User: The target is the probable chemoreceptor glutamine deamidase CheD: MKQQFQNWPEGYRTRTVPVIRGEYLVSSDPELVLSTVLGSCVSVCLYDPACRIGGMNHYLLADARDGEATSLKYGANAMELLINHLLKSGASRSTLQAKVFGGSRMSGRFGDIGPKNAEFALRYLRAEDFPVRAQDLGGTDARRINFHPVTGKVRIIHVSGAMDAAIVAPPPPPPPPRSAKPDAVTLF

The starting binder is a nanobody: QWQLVESGGGLVQAGGSLRLSCTASGFIFRLAVMGWYRQTAGNEREWVAFISPLSGTKYADSVKGRFTISRDNAKNTVYLQMNSLKPEDTAVYYCAAAALLDLDDWHWGQGTPVTVSS

The predicted pose of the binder on its target:
Amino acid sequence: MKQQFQNWPEGYRTRTVPVIRGEYLVSSDPELVLSTVLGSCVSVCLYDPACRIGGMNHYLLADARDGEATSLKYGANAMELLINHLLKSGASRSTLQAKVFGGSRMSGRFGDIGPKNAEFALRYLRAEDFPVRAQDLGGTDARRINFHPVTGKVRIIHVSGAMDAAIVAPPPPPPPPRSAKPDAVTLF
Amino acid sequence: QWQLVESGGGLVQAGGSLRLSCTASGFIFRLAVMGWYRQTAGNEREWVAFISPLSGTKYADSVKGRFTISRDNAKNTVYLQMNSLKPEDTAVYYCAAAALLDLDDWHWGQGTPVTVSS
Repeated sequence: MKQQFQNWPEGYRTRTVPVIRGEYLVSSDPELVLSTVLGSCVSVCLYDPACRIGGMNHYLLADARDGEATSLKYGANAMELLINHLLKSGASRSTLQAKVFGGSRMSGRFGDIGPKNAEFALRYLRAEDFPVRAQDLGGTDARRINFHPVTGKVRIIHVSGAMDAAIVAPPPPPPPPRSAKPDAVTLF
Repeated sequence: QWQLVESGGGLVQAGGSLRLSCTASGFIFRLAVMGWYRQTAGNEREWVAFISPLSGTKYADSVKGRFTISRDNAKNTVYLQMNSLKPEDTAVYYCAAAALLDLDDWHWGQGTPVTVSS
């Protein structure tokens, strides 16, 4: 019963490994597809085309009512673990690129943790100067994300339907250096 | 309440080295963008170096190759290693910080003077 193989991405024979909330996985194995299901949670997929290695996390910020500092620590851990593992595995800050998914609105008028999860990921990636090459964030549908770490290819299936290709959004700009005085700022 | 305390400034001869430190408290340091700025007499404050939460760095052209910014998140401290100092590097050096989720709210230290003699 070990593995069921598939012919995706094109030219690869692959098997699927789940990444659940609070976990991450880094791989350079061309036979692996990392998969996760997202509601209000976010997944960051990082890929280094020069090293042919990638990784995926799955995280949820804690409710702000439990303490903003505690919530931010969960987000920081998710990003630190994924990025540091990739760098230790030979990935380069100059060639890593990101794709970001999830962050659906799953509650009513007051609970909006999904968009906050998405904002945290985008701001973190911007501050680290990792370009976001694709994103599919927000909305009200759950998503299944399949990510092939060796090629960086992503396939998204919305719960209410199937999608064969990643939805592409413009990457956010890299973070500039910051200044407290506007007339003293030279942003690079 | 954010606190940034610089140290390590002083008088050094041209060609020499100094290491500045900035110890921080009152915020989540590992989620802060940190930087160094400097101000010479009669001039506007200029940006020197920037470091991201996971140690991505950027430098002003005037200091590239001579200065190195680094951070130690366990010690809530950012450093500026200044090598091959020139008289033109004479300035008051300021540590600066902003939270990742509030990059419009920068906080500053009191500054540490550096004098490079010819």

Where do they meet?

Expert: On a mostly helical surface of CheD, where hydrophobic L72, A76, I83, F120 and Y124 lie among charged E80, R93, R123 and E128. Numbered sequentially along the chain, the nanobody contributes I28, R30 and L31 from CDR1, S52 and L54 from CDR2, and L100 and L101 from CDR3. All structures and binding effects here are computed, and only experiments could confirm them.

User: The best design so far is always the template. Its L100 rests against target R123 and Y124. Does L100->V weaken or strengthen the grip?

Expert: It weakens the predicted grip greatly, so the template stays. No reliable pose emerges. Valine is shorter and branches nearer the backbone, so it may fit poorly in this arrangement of the loops.

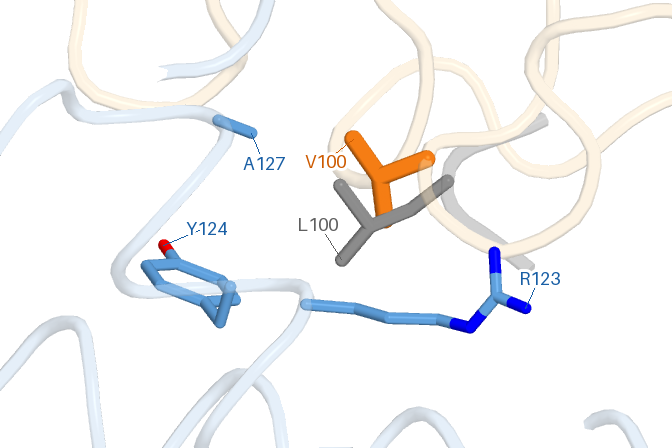
L100->V beside target R123, Y124 and A127, with the old side chain gray, the new one orange and target residues blue. These views use one predicted model apiece and draw its polar contacts as dashes; the discussion ignores those that don't recur across predictions.

User: Binder S52 touches and hydrogen-bonds to target E128. Is S52->T bad news for binding?

Expert: No, the prediction is neutral, and the template is unchanged. T52 keeps the hydrogen bond but loses the packing, while binder L100 gains contact with target A127. The shared hydroxyl probably makes the swap tolerable.

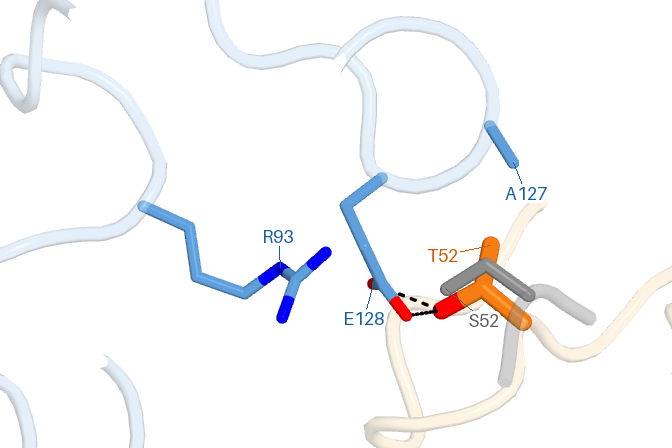
S52->T near target R93, A127 and E128.

User: Binder L54 nestles against target E80, I83, Y124 and E128, with backbone hydrogen bonds to R93 and E128. Binder L101 touches target R123. Does L54->H/L101->G hold CheD more firmly than the template does?

Expert: No, far less firmly in the prediction, with no dependable pose. Histidine is more polar and glycine has no side chain, so lost hydrophobic packing is plausible, though neither mutation is isolated.

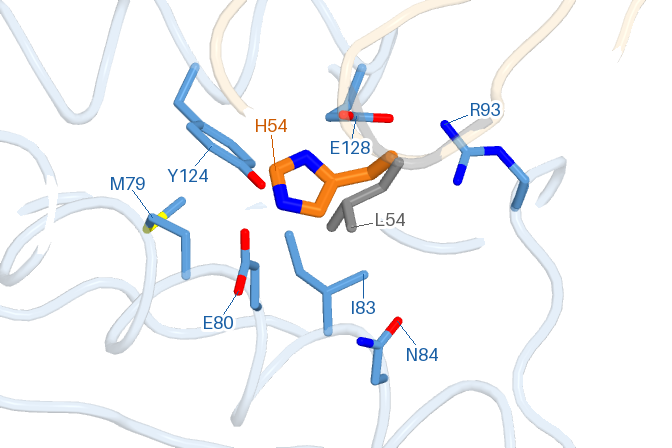
L54->H among target E80, I83, Y124 and E128.

User: Binder S52 bonds to target E128, while D105 in CDR3 has no lasting contact. If I introduce S52->T/D105->R, does binding go down?

Expert: No, predicted binding goes up, and this becomes the template. The pose shifts, T52 keeps the hydrogen bond, and R105 has no stable partner either. Since S52->T alone is neutral, D105->R seems to matter, at least alongside it, but the contacts don't explain how.

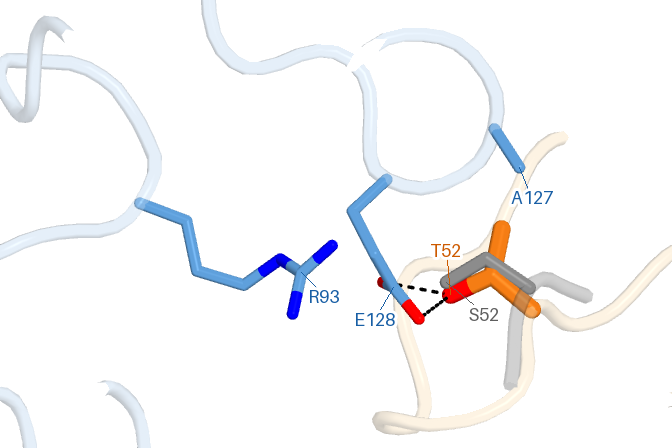
S52->T with target R93, A127 and E128.

User: Binder L31 sits among target L72, A76, F120 and Y124, and binder L54 against E80, I83, Y124 and E128. Does L31->R/L54->E loosen or tighten the hold?

Expert: It loosens the modelled hold sharply, leaving no convincing pose. Either mutation could be responsible: arginine brings charge into a hydrophobic patch, and glutamate approaches two acidic target residues.

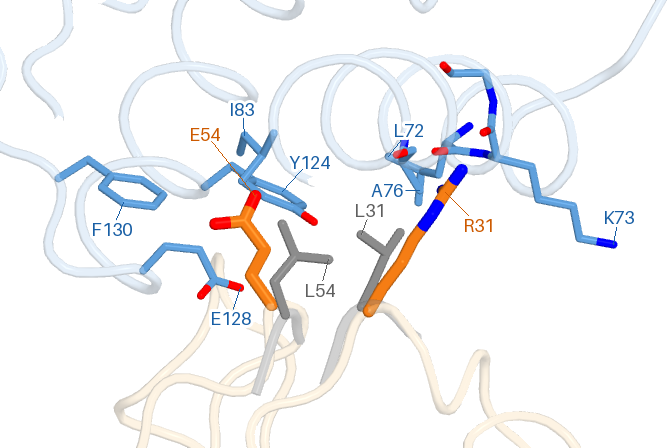
L31->R/L54->E amid target L72, A76, I83, Y124 and E128.

User: Binder L31 covers that same patch, and L101 now touches target F120 and R123. Does L31->V/L101->W hurt?

Expert: Yes, predicted binding suffers badly, and the nanobody's placement becomes uncertain. Valine may fall short of the patch, or tryptophan may crowd its neighbours; this round cannot separate the two.

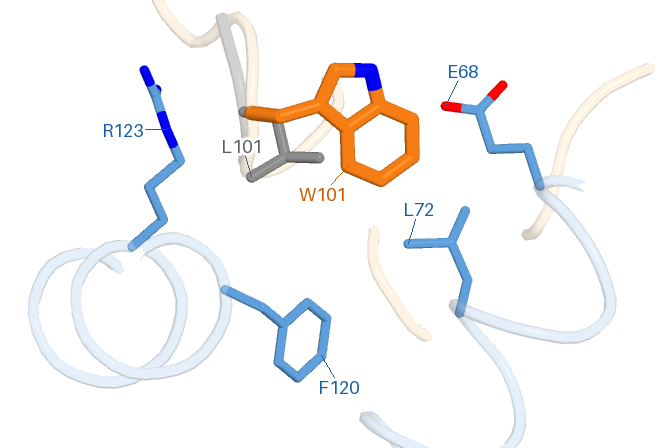
L101->W near target E68, L72, F120 and R123.

User: Binder R30 hydrogen-bonds to target N77 and forms a salt bridge with E80. G56 in CDR2 grazes target R93 and E128. Is CheD bound more firmly with R30->D/G56->D?

Expert: No, it is expected to be held much less firmly. Without a trustworthy pose the reason is an inference: aspartate cannot keep the salt bridge, and the new negative charges could repel target E80 and E128.

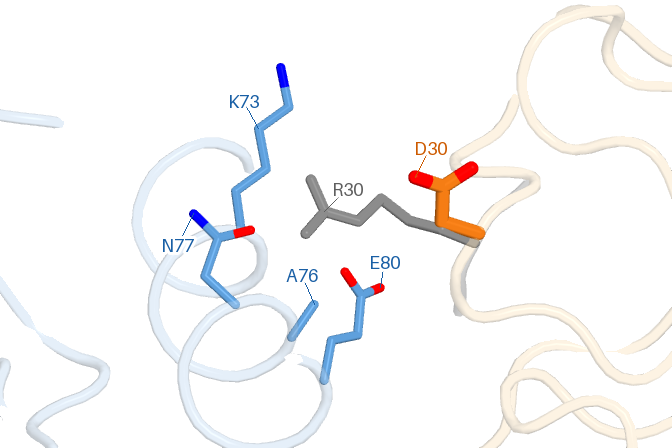
R30->D beside target K73, N77 and E80.

User: P53 in CDR2 only brushes target Y124 and E128, while binder L100 lies against R123, Y124 and A127. If I make P53->S/L100->A, does binding drop?

Expert: Yes, computed binding drops steeply, and no clear pose remains. Alanine offers less packing surface and serine may loosen CDR2, perhaps leaving nothing to compensate.

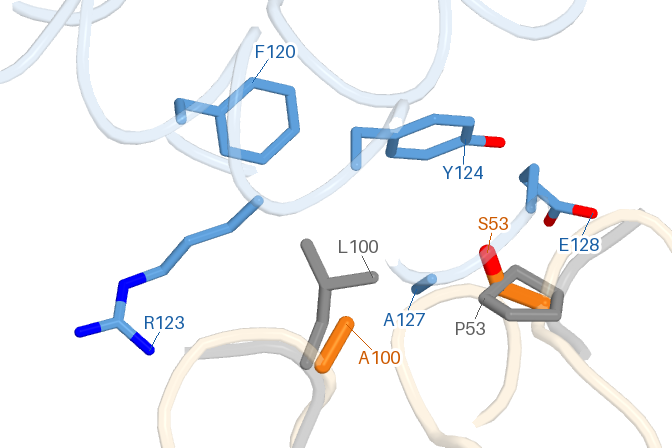
P53->S/L100->A near target R123, Y124, A127 and E128.

User: Starting from those same contacts, does P53->L/L100->K weaken or strengthen the grip?

Expert: It strengthens the predicted grip and becomes the template. Binder L53 packs against target Y124 and A127 and makes a backbone hydrogen bond to E128, while K100 has no steady partner. As the pose shifts, binder V33 reaches target A127, L101 reaches Y124 and L103 reaches R126, though L54 leaves Y124. The added packing plausibly outweighs what position 100 loses, but the credit belongs to the pair.

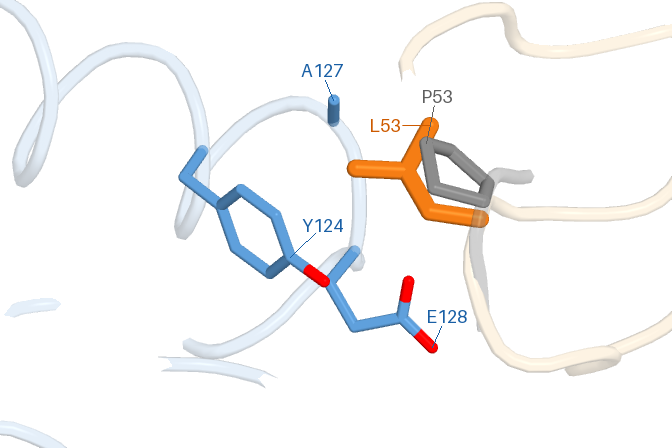
P53->L beside target Y124, A127 and E128.

User: Binder G56 skims target R93 and E128, and D102 in CDR3 hardly reaches target R123. Is G56->N/D102->R bad news?

Expert: Yes, modelled binding suffers heavily, with no settled pose. Such faint contacts explain little. The loop may need glycine's flexibility, or the new arginine may repel target R123.

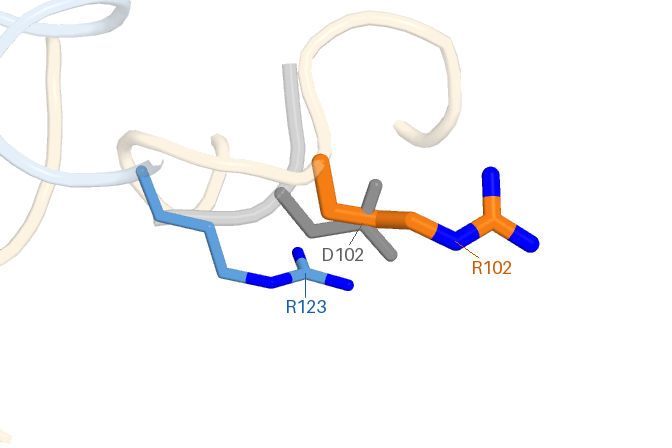
D102->R next to target R123.

User: S55 in CDR2 lightly touches target R93 and E128, as binder D102 does R123. Does S55->G/D102->N give a firmer hold?

Expert: No, the predicted hold is far weaker and the pose unresolved. Both rounds that remove binder D102 fare badly, hinting that its charge matters near target R123, but each also alters CDR2.

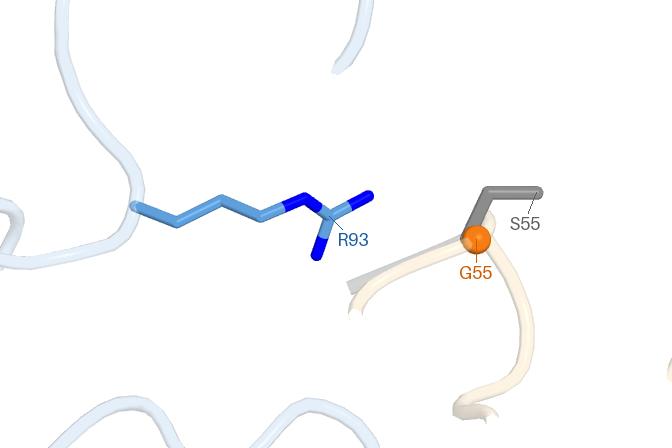
S55->G next to target R93.

User: Binder L54 still contacts target E80, I83 and E128, with its backbone bonds intact. If I introduce L54->D alone, does binding fall?

Expert: Yes, it is predicted to fall a long way, and no credible pose appears. This isolates position 54. Aspartate probably sacrifices packing against target I83 while placing a negative charge near two glutamates.

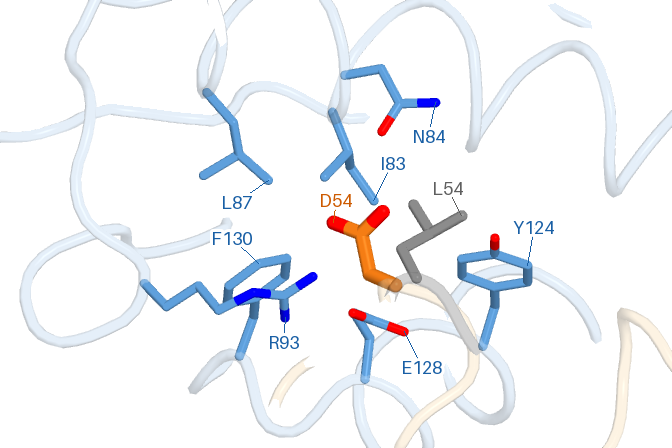
L54->D among target I83, R93, Y124 and E128.

User: Binder R30 now hydrogen-bonds to the backbone of target K73, besides engaging N77 and E80. Does R30->W loosen or tighten the grip?

Expert: It loosens the computed grip severely, with no reliable placement. Tryptophan is bulky and uncharged, so, like aspartate, it probably cannot replace arginine's salt bridge and spread of hydrogen bonds.

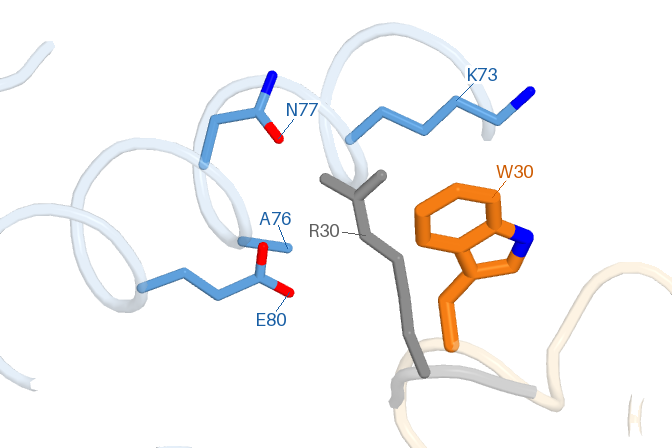
R30->W beside target K73, A76, N77 and E80.

User: Binder L31 meets target L72, A76, F120 and Y124, and binder L101 meets F120, R123 and Y124. Does L31->I/L101->V harm binding?

Expert: Yes, expected binding suffers greatly, and the pose is uncertain. Both replacements remain hydrophobic but branch nearer the backbone, which suggests that shape matters at one or both positions.

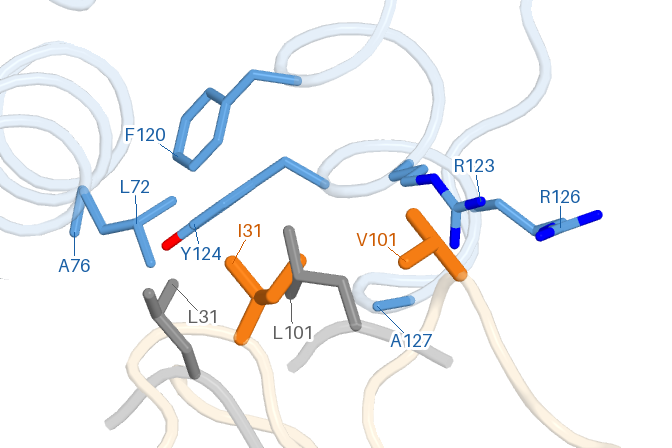
L31->I/L101->V amid target L72, A76, F120, R123 and Y124.

User: Binder K100 has no consistent contact. Does K100->V leave CheD bound more firmly than the template does?

Expert: Yes, more firmly by prediction, and the mutation is kept. V100 lies against target R123 and Y124. The pose shifts, binder L53 adds packing with target E128, and binder L101 trades target Y124 for L72. Valine probably restores a contact that lysine leaves unused. Its poor showing in the first round is against leucine, in a different template, so both the comparison and the surroundings differ.

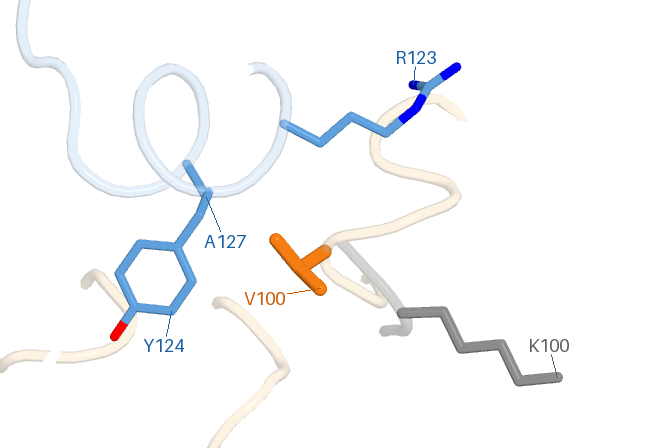
K100->V beside target R123, Y124 and A127.

User: Which design ranks best overall?

Expert: The one carrying S52->T/P53->L/L100->V/D105->R, predicted to bind far better than the start: QWQLVESGGGLVQAGGSLRLSCTASGFIFRLAVMGWYRQTAGNEREWVAFITLLSGTKYADSVKGRFTISRDNAKNTVYLQMNSLKPEDTAVYYCAAAAVLDLDRWHWGQGTPVTVSS

Its interface is modelled with confidence and includes salt bridges from binder K58 to target D129 and from binder D104 to target R126.

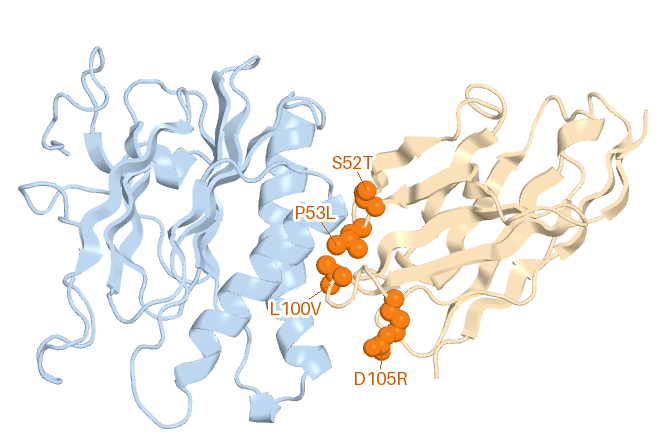
The whole final complex, with the target pale blue, the binder pale orange and side chains that differ from the start as orange spheres.

User: What does this target want from a binder?

Expert: The predictions favor aliphatic packing bordered by matched polar groups. Single mutations support binder R30, facing target N77 and E80, and binder L54, against target I83. Serine or threonine at binder position 52 supplies a hydroxyl for target E128.

Paired mutations give less direct support to leucines at binder positions 31, 53 and 101, which together cover target L72, F120, Y124 and A127. Valine beats lysine at binder position 100 with L53 present, but loses to leucine in the starting design. Binder R105 appears helpful for unclear reasons.

The predictions argue against acidic side chains facing target E80 or E128, charge in the hydrophobic patch, and assuming that any hydrophobic residue can replace leucine. They also favor leaving binder S55, G56 and D102 alone, however light their contacts look.